Q: The target is restriction endonuclease subunit S from Bacteroidaceae, possibly just one domain of it: MGKPNVRIAECLECTSSTLQESEVSEVGTYPVYGANGIVGYLDSYNTSDEAIIYIVKDGSGVGSVAYVKGRCSATGTLNILTAQKDYSLQFLYYLLKVFNYDPYKTGMAIPHIYFKDYGKTKIFCPSYNVQLLYARMLVAIDTKLLTEEKYLYRLNCQKQYLLRQMFI

The starting binder is a nanobody: QVQLVESGGGLVQAGGSLRLSCAASGFTLSIINMAWYRQAPGKEREWVAAIIPKTGKLKYADSVKGRFTISRDNAKNTVYLQMNSLKPEDTAVYYCYVEAKEPYWGQGTQVTVSA

A model of the two together, with the target as the first chain:
Amino acid sequence: MGKPNVRIAECLECTSSTLQESEVSEVGTYPVYGANGIVGYLDSYNTSDEAIIYIVKDGSGVGSVAYVKGRCSATGTLNILTAQKDYSLQFLYYLLKVFNYDPYKTGMAIPHIYFKDYGKTKIFCPSYNVQLLYARMLVAIDTKLLTEEKYLYRLNCQKQYLLRQMFI
Amino acid sequence: QVQLVESGGGLVQAGGSLRLSCAASGFTLSIINMAWYRQAPGKEREWVAAIIPKTGKLKYADSVKGRFTISRDNAKNTVYLQMNSLKPEDTAVYYCYVEAKEPYWGQGTQVTVSA
Repeated sequence: MGKPNVRIAECLECTSSTLQESEVSEVGTYPVYGANGIVGYLDSYNTSDEAIIYIVKDGSGVGSVAYVKGRCSATGTLNILTAQKDYSLQFLYYLLKVFNYDPYKTGMAIPHIYFKDYGKTKIFCPSYNVQLLYARMLVAIDTKLLTEEKYLYRLNCQKQYLLRQMFI
Repeated sequence: QVQLVESGGGLVQAGGSLRLSCAASGFTLSIINMAWYRQAPGKEREWVAAIIPKTGKLKYADSVKGRFTISRDNAKNTVYLQMNSLKPEDTAVYYCYVEAKEPYWGQGTQVTVSA
């Protein structure tokens, strides 16, 4: 754990979209993401990289962060974040997952955050190779968590099946 | 547990037919989209056909309209892709896809169409 050494805006570039949910299709080659996940599809995309981070900038889910691989589009409810040179997007995703957005929230009834505000915050970024190492470790932990959740779900299904066989 | 199990791929001569199956289990969430995608070597994965369960609508990519038919057996929770009049351009790994709260992908099944 080192001292903060770089602003979020120096690690990430933020873009936004004017794409509305009403413009997306039920089917298509590329997913379109909104505040609550996939909202539809298009045969075009508005991202330029193989992966992006998106963050919900408005509403009750503000500050929710996702890491998405592959070409896609984002609606206007999201900030699209891509990594600057020498920064790992996946490392920064995990950092943003634990980042406290509360100081940057504005609006009384419907909270908002702006990249111009939270982007000024200094964070600690180690060397690029260490960023990759941390990202790999965290991905491995997430993979194991997902596996354990699937196993727990499977056990619950087995339990429900046995209960039905024994008493119904 | 969500599972997607694909079958029915293989080698077939041009003009032939194959029927792909995808058995879906463990879905307790509302399914928004059930679809087939394919990916040819060196190309991006592309959408092929879909069922929209809420409306029952069937949709097809232009490249497969009139040749492919998507269908669903609700009793078996299985989605099919009947592929007729196959062309070498249809050679690809075919993926079963289900969108509910999150996207779910099958492991893929190879379809190879020889000239």

Where do they meet?

A: Structures and binding effects here are all computational predictions, with no experimental measurements behind them. Numbering runs sequentially along each chain, without an antibody scheme. The nanobody covers the target's Glu26 to Tyr30, Ile38, Tyr41 and Arg71, and reaches a helix bearing Lys150, Tyr153 and Arg154. Each round alters the incumbent, the best design so far, and is judged against it.

Q: The opening round is Pro103Ser, in CDR3. What happens?

A: The proline rests against the target's Ile38. With serine, predicted binding is reduced, and no reliable pose emerges. A small polar side chain probably replaces the ring's nonpolar contact poorly and loosens the loop.

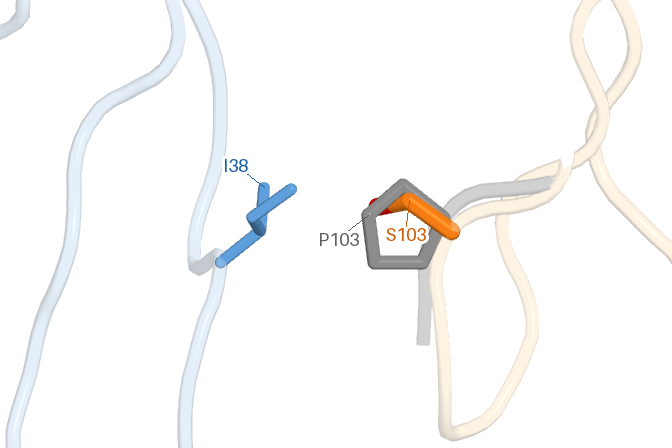
Pro103Ser near the target's Ile38, with the old side chain gray, the new one orange and target residues blue. Throughout, dashed lines are the polar contacts of just the one model drawn; the description keeps to bonds found in a majority of the models.

Q: What about Asn33Ser with Ile52Val?

A: Asn33, in CDR1, hydrogen-bonds to the backbone of the target's Glu26, and Ile52, in CDR2, lies against that glutamate. The variant is a poorer predicted binder, with an uncertain placement. Both replacements are shorter and may fall short of Glu26, though their effects cannot be separated.

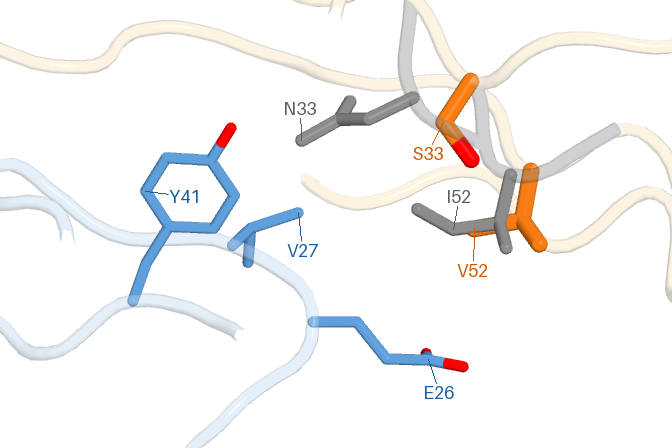
Asn33Ser and Ile52Val with the target's Glu26, Val27 and Tyr41.

Q: How does Pro103Phe fare?

A: It puts an aromatic ring where proline meets the target's Ile38. Predicted binding is reduced, and the complex is not confidently modelled. Since serine also loses, proline's shape or stiffness may matter more than hydrophobicity.

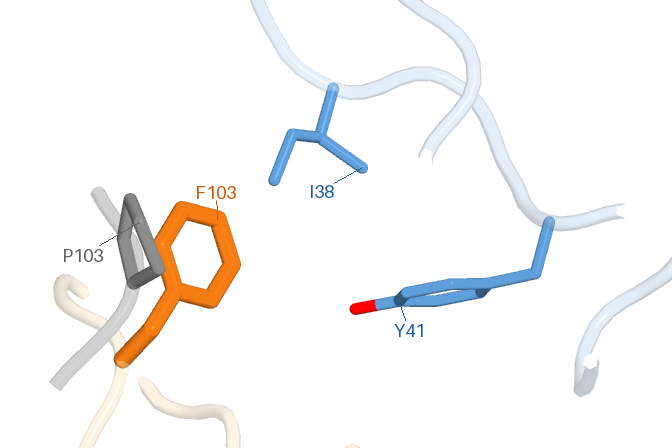
Pro103Phe with the target's Ile38 and Tyr41.

Q: And Ile52Thr with Tyr97Lys?

A: Ile52 touches the target's Glu26, while Tyr97, in CDR3, both leans on and hydrogen-bonds to the target's Tyr41. The pair makes a poorer predicted binder with no dependable pose. Both changes trade nonpolar surface for polar groups, which could weaken either contact.

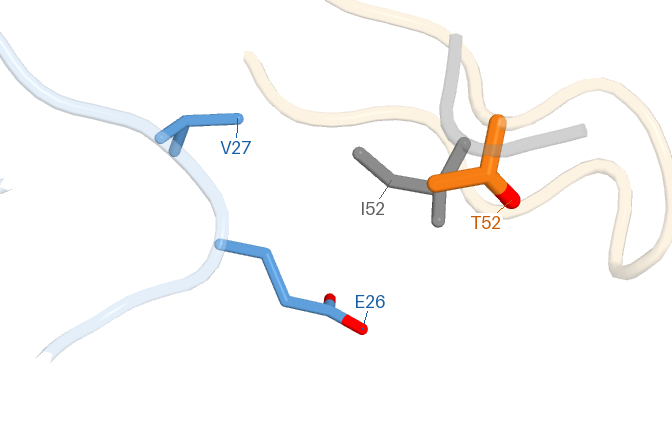
Ile52Thr beside the target's Glu26 and Val27.

Q: What comes of Gly26Asp with Glu99Leu?

A: The binder's Gly26, in CDR1, makes a backbone hydrogen bond to the target's Tyr153. Glu99, in CDR3, touches the target's Ile38 and hydrogen-bonds to its Tyr41. Predicted binding is improved, and this becomes the incumbent. Asp26 has no lasting contact, while Leu99 keeps the one with Ile38. Leucine plausibly suits that hydrophobic neighbor better than a charge does, but neither change is tested alone.

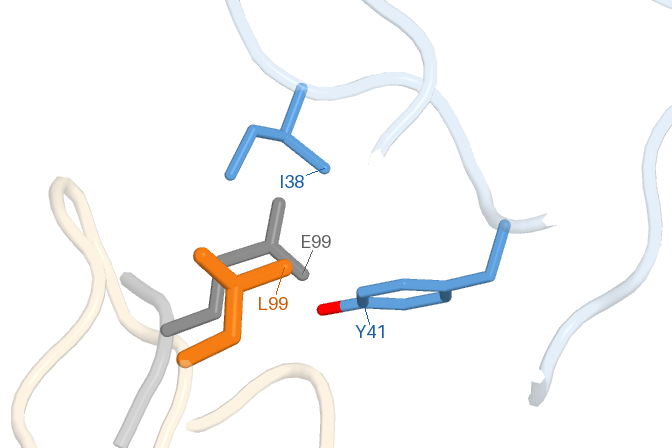
Glu99Leu with the target's Ile38 and Tyr41.

Q: What does Lys101Arg do?

A: This CDR3 lysine has no persistent contact with the target. Predicted binding is greatly reduced, and the pose becomes unreliable. The contacts do not explain so large a loss from a change that keeps the charge.

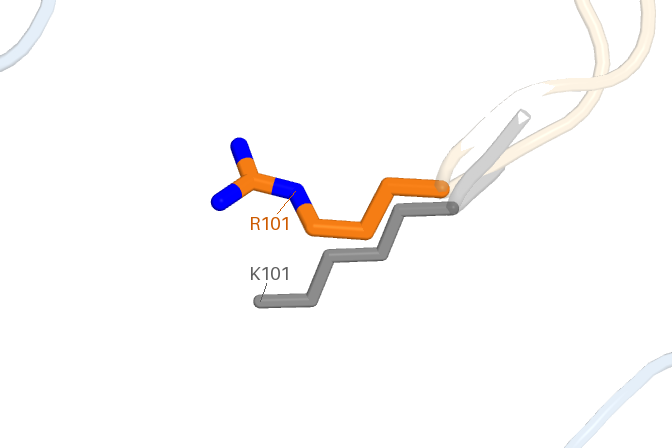
Lys101Arg, with no target residue near enough to draw.

Q: Next, Lys59Phe with Tyr97Met?

A: Lys59, in CDR2, forms a salt bridge with the target's Glu26 and touches its Val27; Tyr97 engages the target's Tyr41. The result is a much poorer predicted binder, without a trustworthy pose. Phenylalanine cannot pair with a charge, and methionine lacks tyrosine's ring and hydroxyl, so either could be responsible.

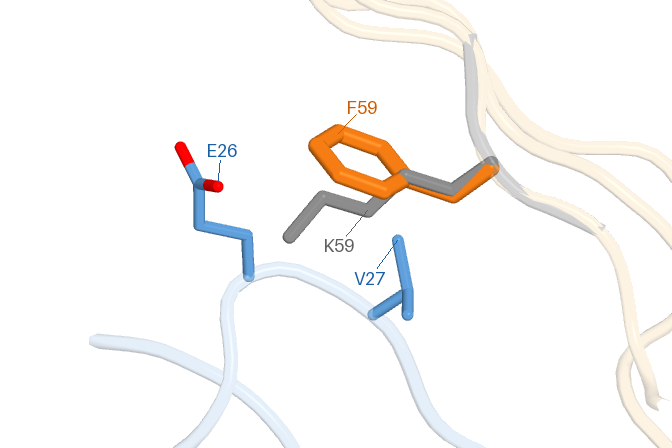
Lys59Phe beside the target's Glu26 and Val27.

Q: How about Pro53Ala with Leu99Arg?

A: Pro53, in CDR2, makes no regular target contact, and Leu99 sits against the target's Ile38. Predicted binding is sharply reduced, leaving the placement unresolved. Arginine may bring an unwelcome charge to a hydrophobic patch, or losing proline may relax CDR2.

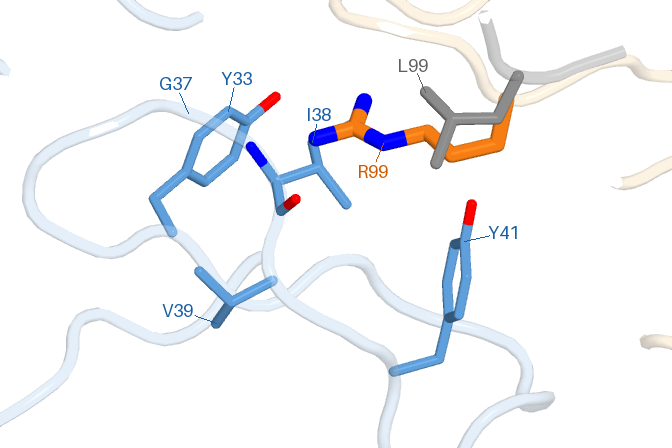
Leu99Arg among the target's Tyr33, Gly37, Ile38, Val39 and Tyr41.

Q: And Thr28Ile with Lys59Gln?

A: Thr28, in CDR1, has no stable partner on the target, whereas Lys59 pairs with the target's Glu26. This is a far poorer predicted binder, and no convincing pose appears. Glutamine cannot make the salt bridge, a likely cost, though Thr28Ile may contribute.

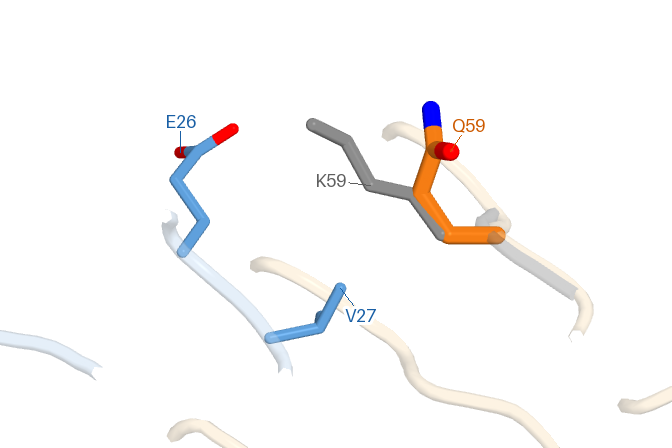
Lys59Gln beside the target's Glu26 and Val27.

Q: What about Tyr97Asp alone?

A: The tyrosine's ring and hydrogen bond engage the target's Tyr41. With aspartate, predicted binding is greatly reduced and the pose is uncertain. A short, charged side chain probably cannot replace that aromatic contact, which fits the losses in the pairs containing lysine or methionine here.

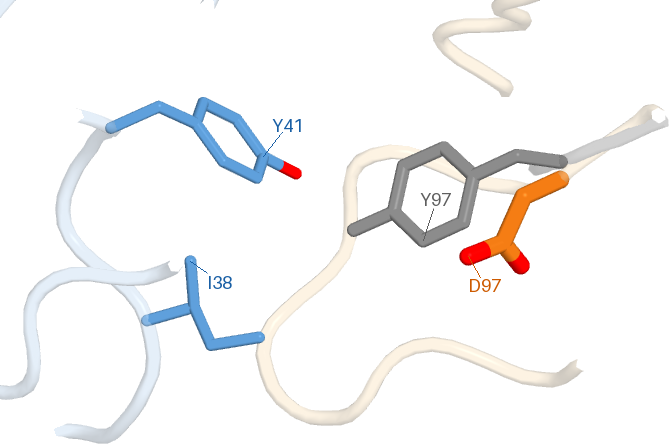
Tyr97Asp with the target's Ile38 and Tyr41.

Q: What happens with Glu102Phe?

A: Glu102, in CDR3, has no consistent contact with the target. The change gives a better predicted binder and the new incumbent. The pose shifts, and Phe102 lies against the target's Leu146, Glu149, Lys150 and Tyr153. The binder's Asp26 gains a salt bridge with the target's Arg154, and Thr28 reaches the target's Cys157. The ring probably buries nonpolar helix surface that glutamate could not use.

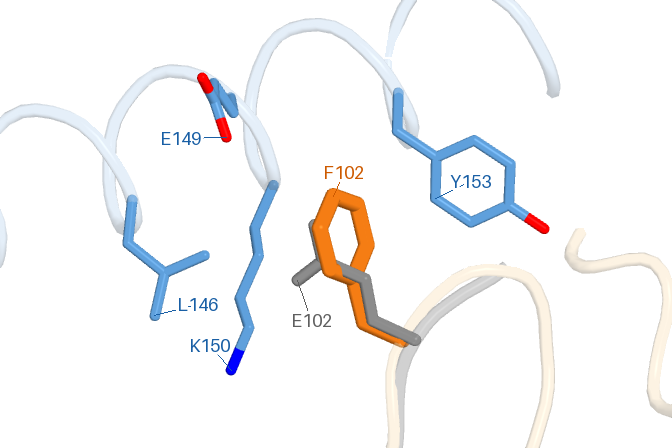
Glu102Phe with the target's Leu146, Glu149, Lys150 and Tyr153.

Q: Then Ile52Arg with Leu99Glu?

A: Ile52 touches the target's Glu26, and Leu99 now contacts both Ile38 and Tyr41 on the target. Predicted binding is reduced by a wide margin. Arg52 forms a salt bridge with Glu26, but the binder's Lys59 and Asn33 lose their bonds to that residue, and Glu99 finds no steady partner. The new bridge seems to displace existing interactions while hydrophobic contact is lost.

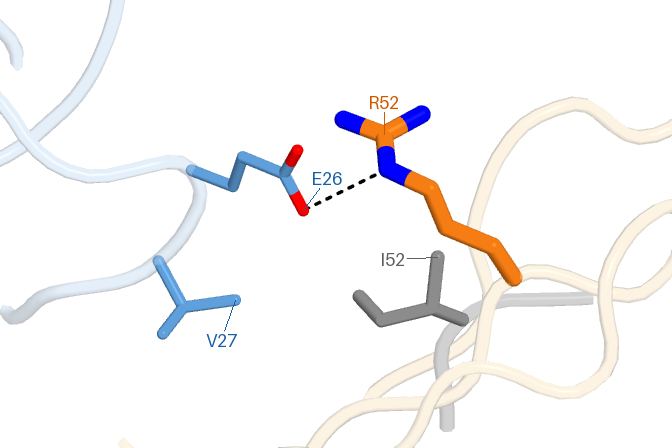
Ile52Arg with the target's Glu26 and Val27.

Q: How do Phe27Tyr and Tyr104Ser fare together?

A: Phe27, in CDR1, rests on the target's Tyr161, and Tyr104, in CDR3, grazes the target's Lys150 and Tyr153. The variant is a much poorer predicted binder. In a shifted pose, Tyr27 meets the target's Cys157, and Ser104 has no lasting contact. The binder's Asp26 leaves Arg154 for Gln158, and its Thr28 moves to Arg164. CDR1 appears to slide along the target helix, though either change could cause that.

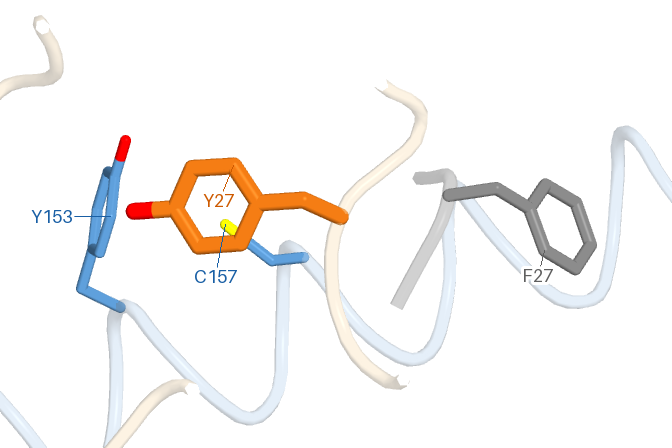
Phe27Tyr with the target's Tyr153 and Cys157.

Q: What of Asn33Ile with Phe102Thr?

A: Asn33 bonds to the backbone of the target's Glu26, and Phe102 covers the helix patch around the target's Lys150. Predicted binding is heavily reduced, with no credible pose. Removing the helpful ring is a likely cause, although branched isoleucine may also fit badly.

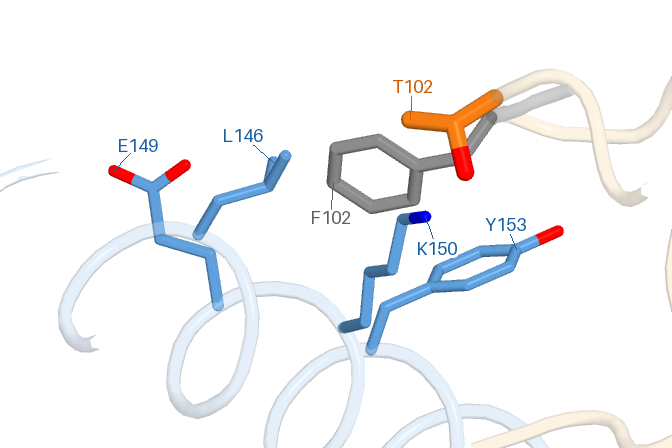
Phe102Thr with the target's Leu146, Glu149, Lys150 and Tyr153.

Q: And Lys101Trp with Pro103Met?

A: Lys101 now touches the target's Tyr153 and makes a backbone hydrogen bond to it; Pro103 only brushes the target's Lys150. Together the changes yield a far poorer predicted binder whose placement is unclear. Added bulk and the missing proline may reshape CDR3.

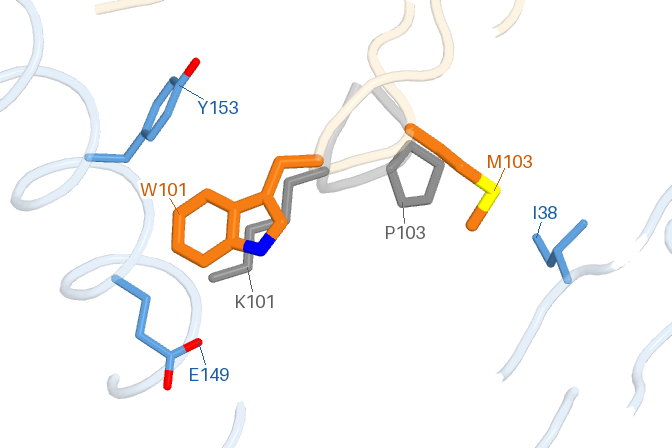
Lys101Trp and Pro103Met with the target's Ile38, Glu149 and Tyr153.

Q: What follows from Asn33Met with Leu99Gly?

A: Asn33 holds the backbone of the target's Glu26, and Leu99 lies on the target's Ile38 and Tyr41. Predicted binding is improved, so this pair joins the incumbent. Met33 settles against the target's Val27 and Tyr41, while Gly99 only skims Ile38 and Tyr41.

The pose shifts too. The binder's Lys57 forms a salt bridge with the target's Glu26, Lys101 bonds backbone to backbone with Ile38, and Gln1 meets Leu146. The binder's Asp26 and Thr28 give up Arg154 and Cys157. Flexible methionine may take over the hydrophobic contact as glycine makes room, but the credit belongs to the pair.

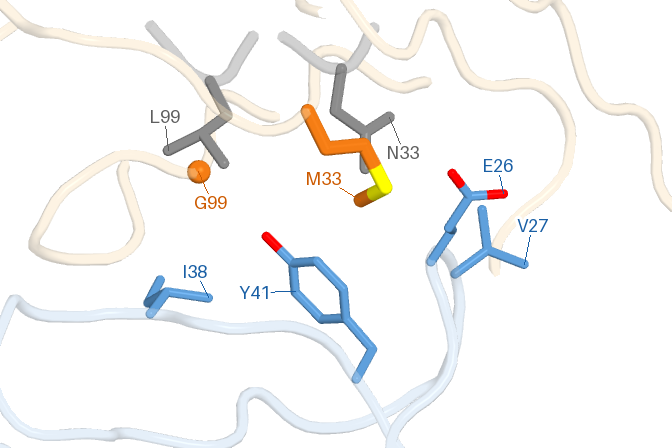
Asn33Met and Leu99Gly with the target's Glu26, Val27, Ile38 and Tyr41.

Q: And Ile52Leu with Gly99Gln?

A: Ile52 lies against the target's Glu26, and Gly99 makes only glancing contact with the target's Ile38 and Tyr41. This is a poorer predicted binder. Both new residues keep those contacts, but the pose moves. The binder's Val2, Asp26 and Thr28 gain contacts on the helix, while the recently formed ones from Gln1, Lys57 and Lys101 disappear. Restoring a side chain at 99 may obstruct the previous fit, though leucine could share the blame.

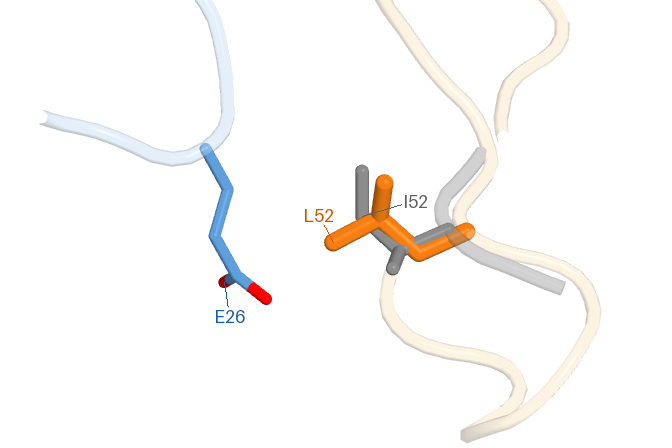
Ile52Leu beside the target's Glu26.

Q: Which design is best overall?

A: The incumbent carrying Gly26Asp, Asn33Met, Glu99Gly and Glu102Phe is a far better predicted binder than the start, and its interface is confidently modelled: QVQLVESGGGLVQAGGSLRLSCAASDFTLSIIMMAWYRQAPGKEREWVAAIIPKTGKLKYADSVKGRFTISRDNAKNTVYLQMNSLKPEDTAVYYCYVGAKFPYWGQGTQVTVSA

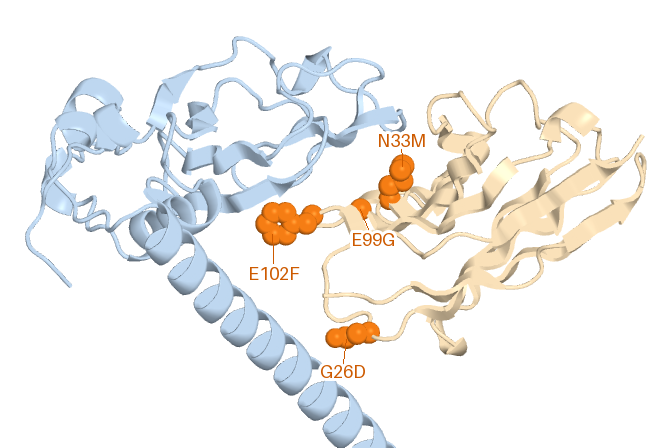
The whole final complex, with the target pale blue, the binder pale orange and side chains that differ from the start as orange spheres.

Q: What does this target want from a binder?

A: The predictions favor lysines at binder positions 57 and 59 to pair with the target's Glu26, with Ile52 alongside. They favor nonpolar cover for the target's Val27 and Tyr41: Met33 touches both, and Tyr97 supplies a ring and a hydrogen bond to Tyr41. With Met33 present, glycine is the preferred choice tried at 99.

In CDR3, they favor keeping Lys101, whose backbone bonds to the target's Ile38, and Pro103, which rests on the target's Tyr33 and Ile38. An aromatic ring suits position 102, though its partners depend on the pose and end up being the target's Ala66 and Val68.

The framework also contributes, although these positions are never varied. The binder's Tyr37 bonds to the backbone of the target's Gly28, Trp47 covers Val27 and Gly28, and Glu44 engages Tyr30 and Arg71.

The predictions argue against replacing Tyr97, Lys101 or Pro103. Less directly, because the evidence comes from paired changes, they disfavor a charge at 99, removing the charge at 59, and crowding the target's Glu26 with arginine at 52.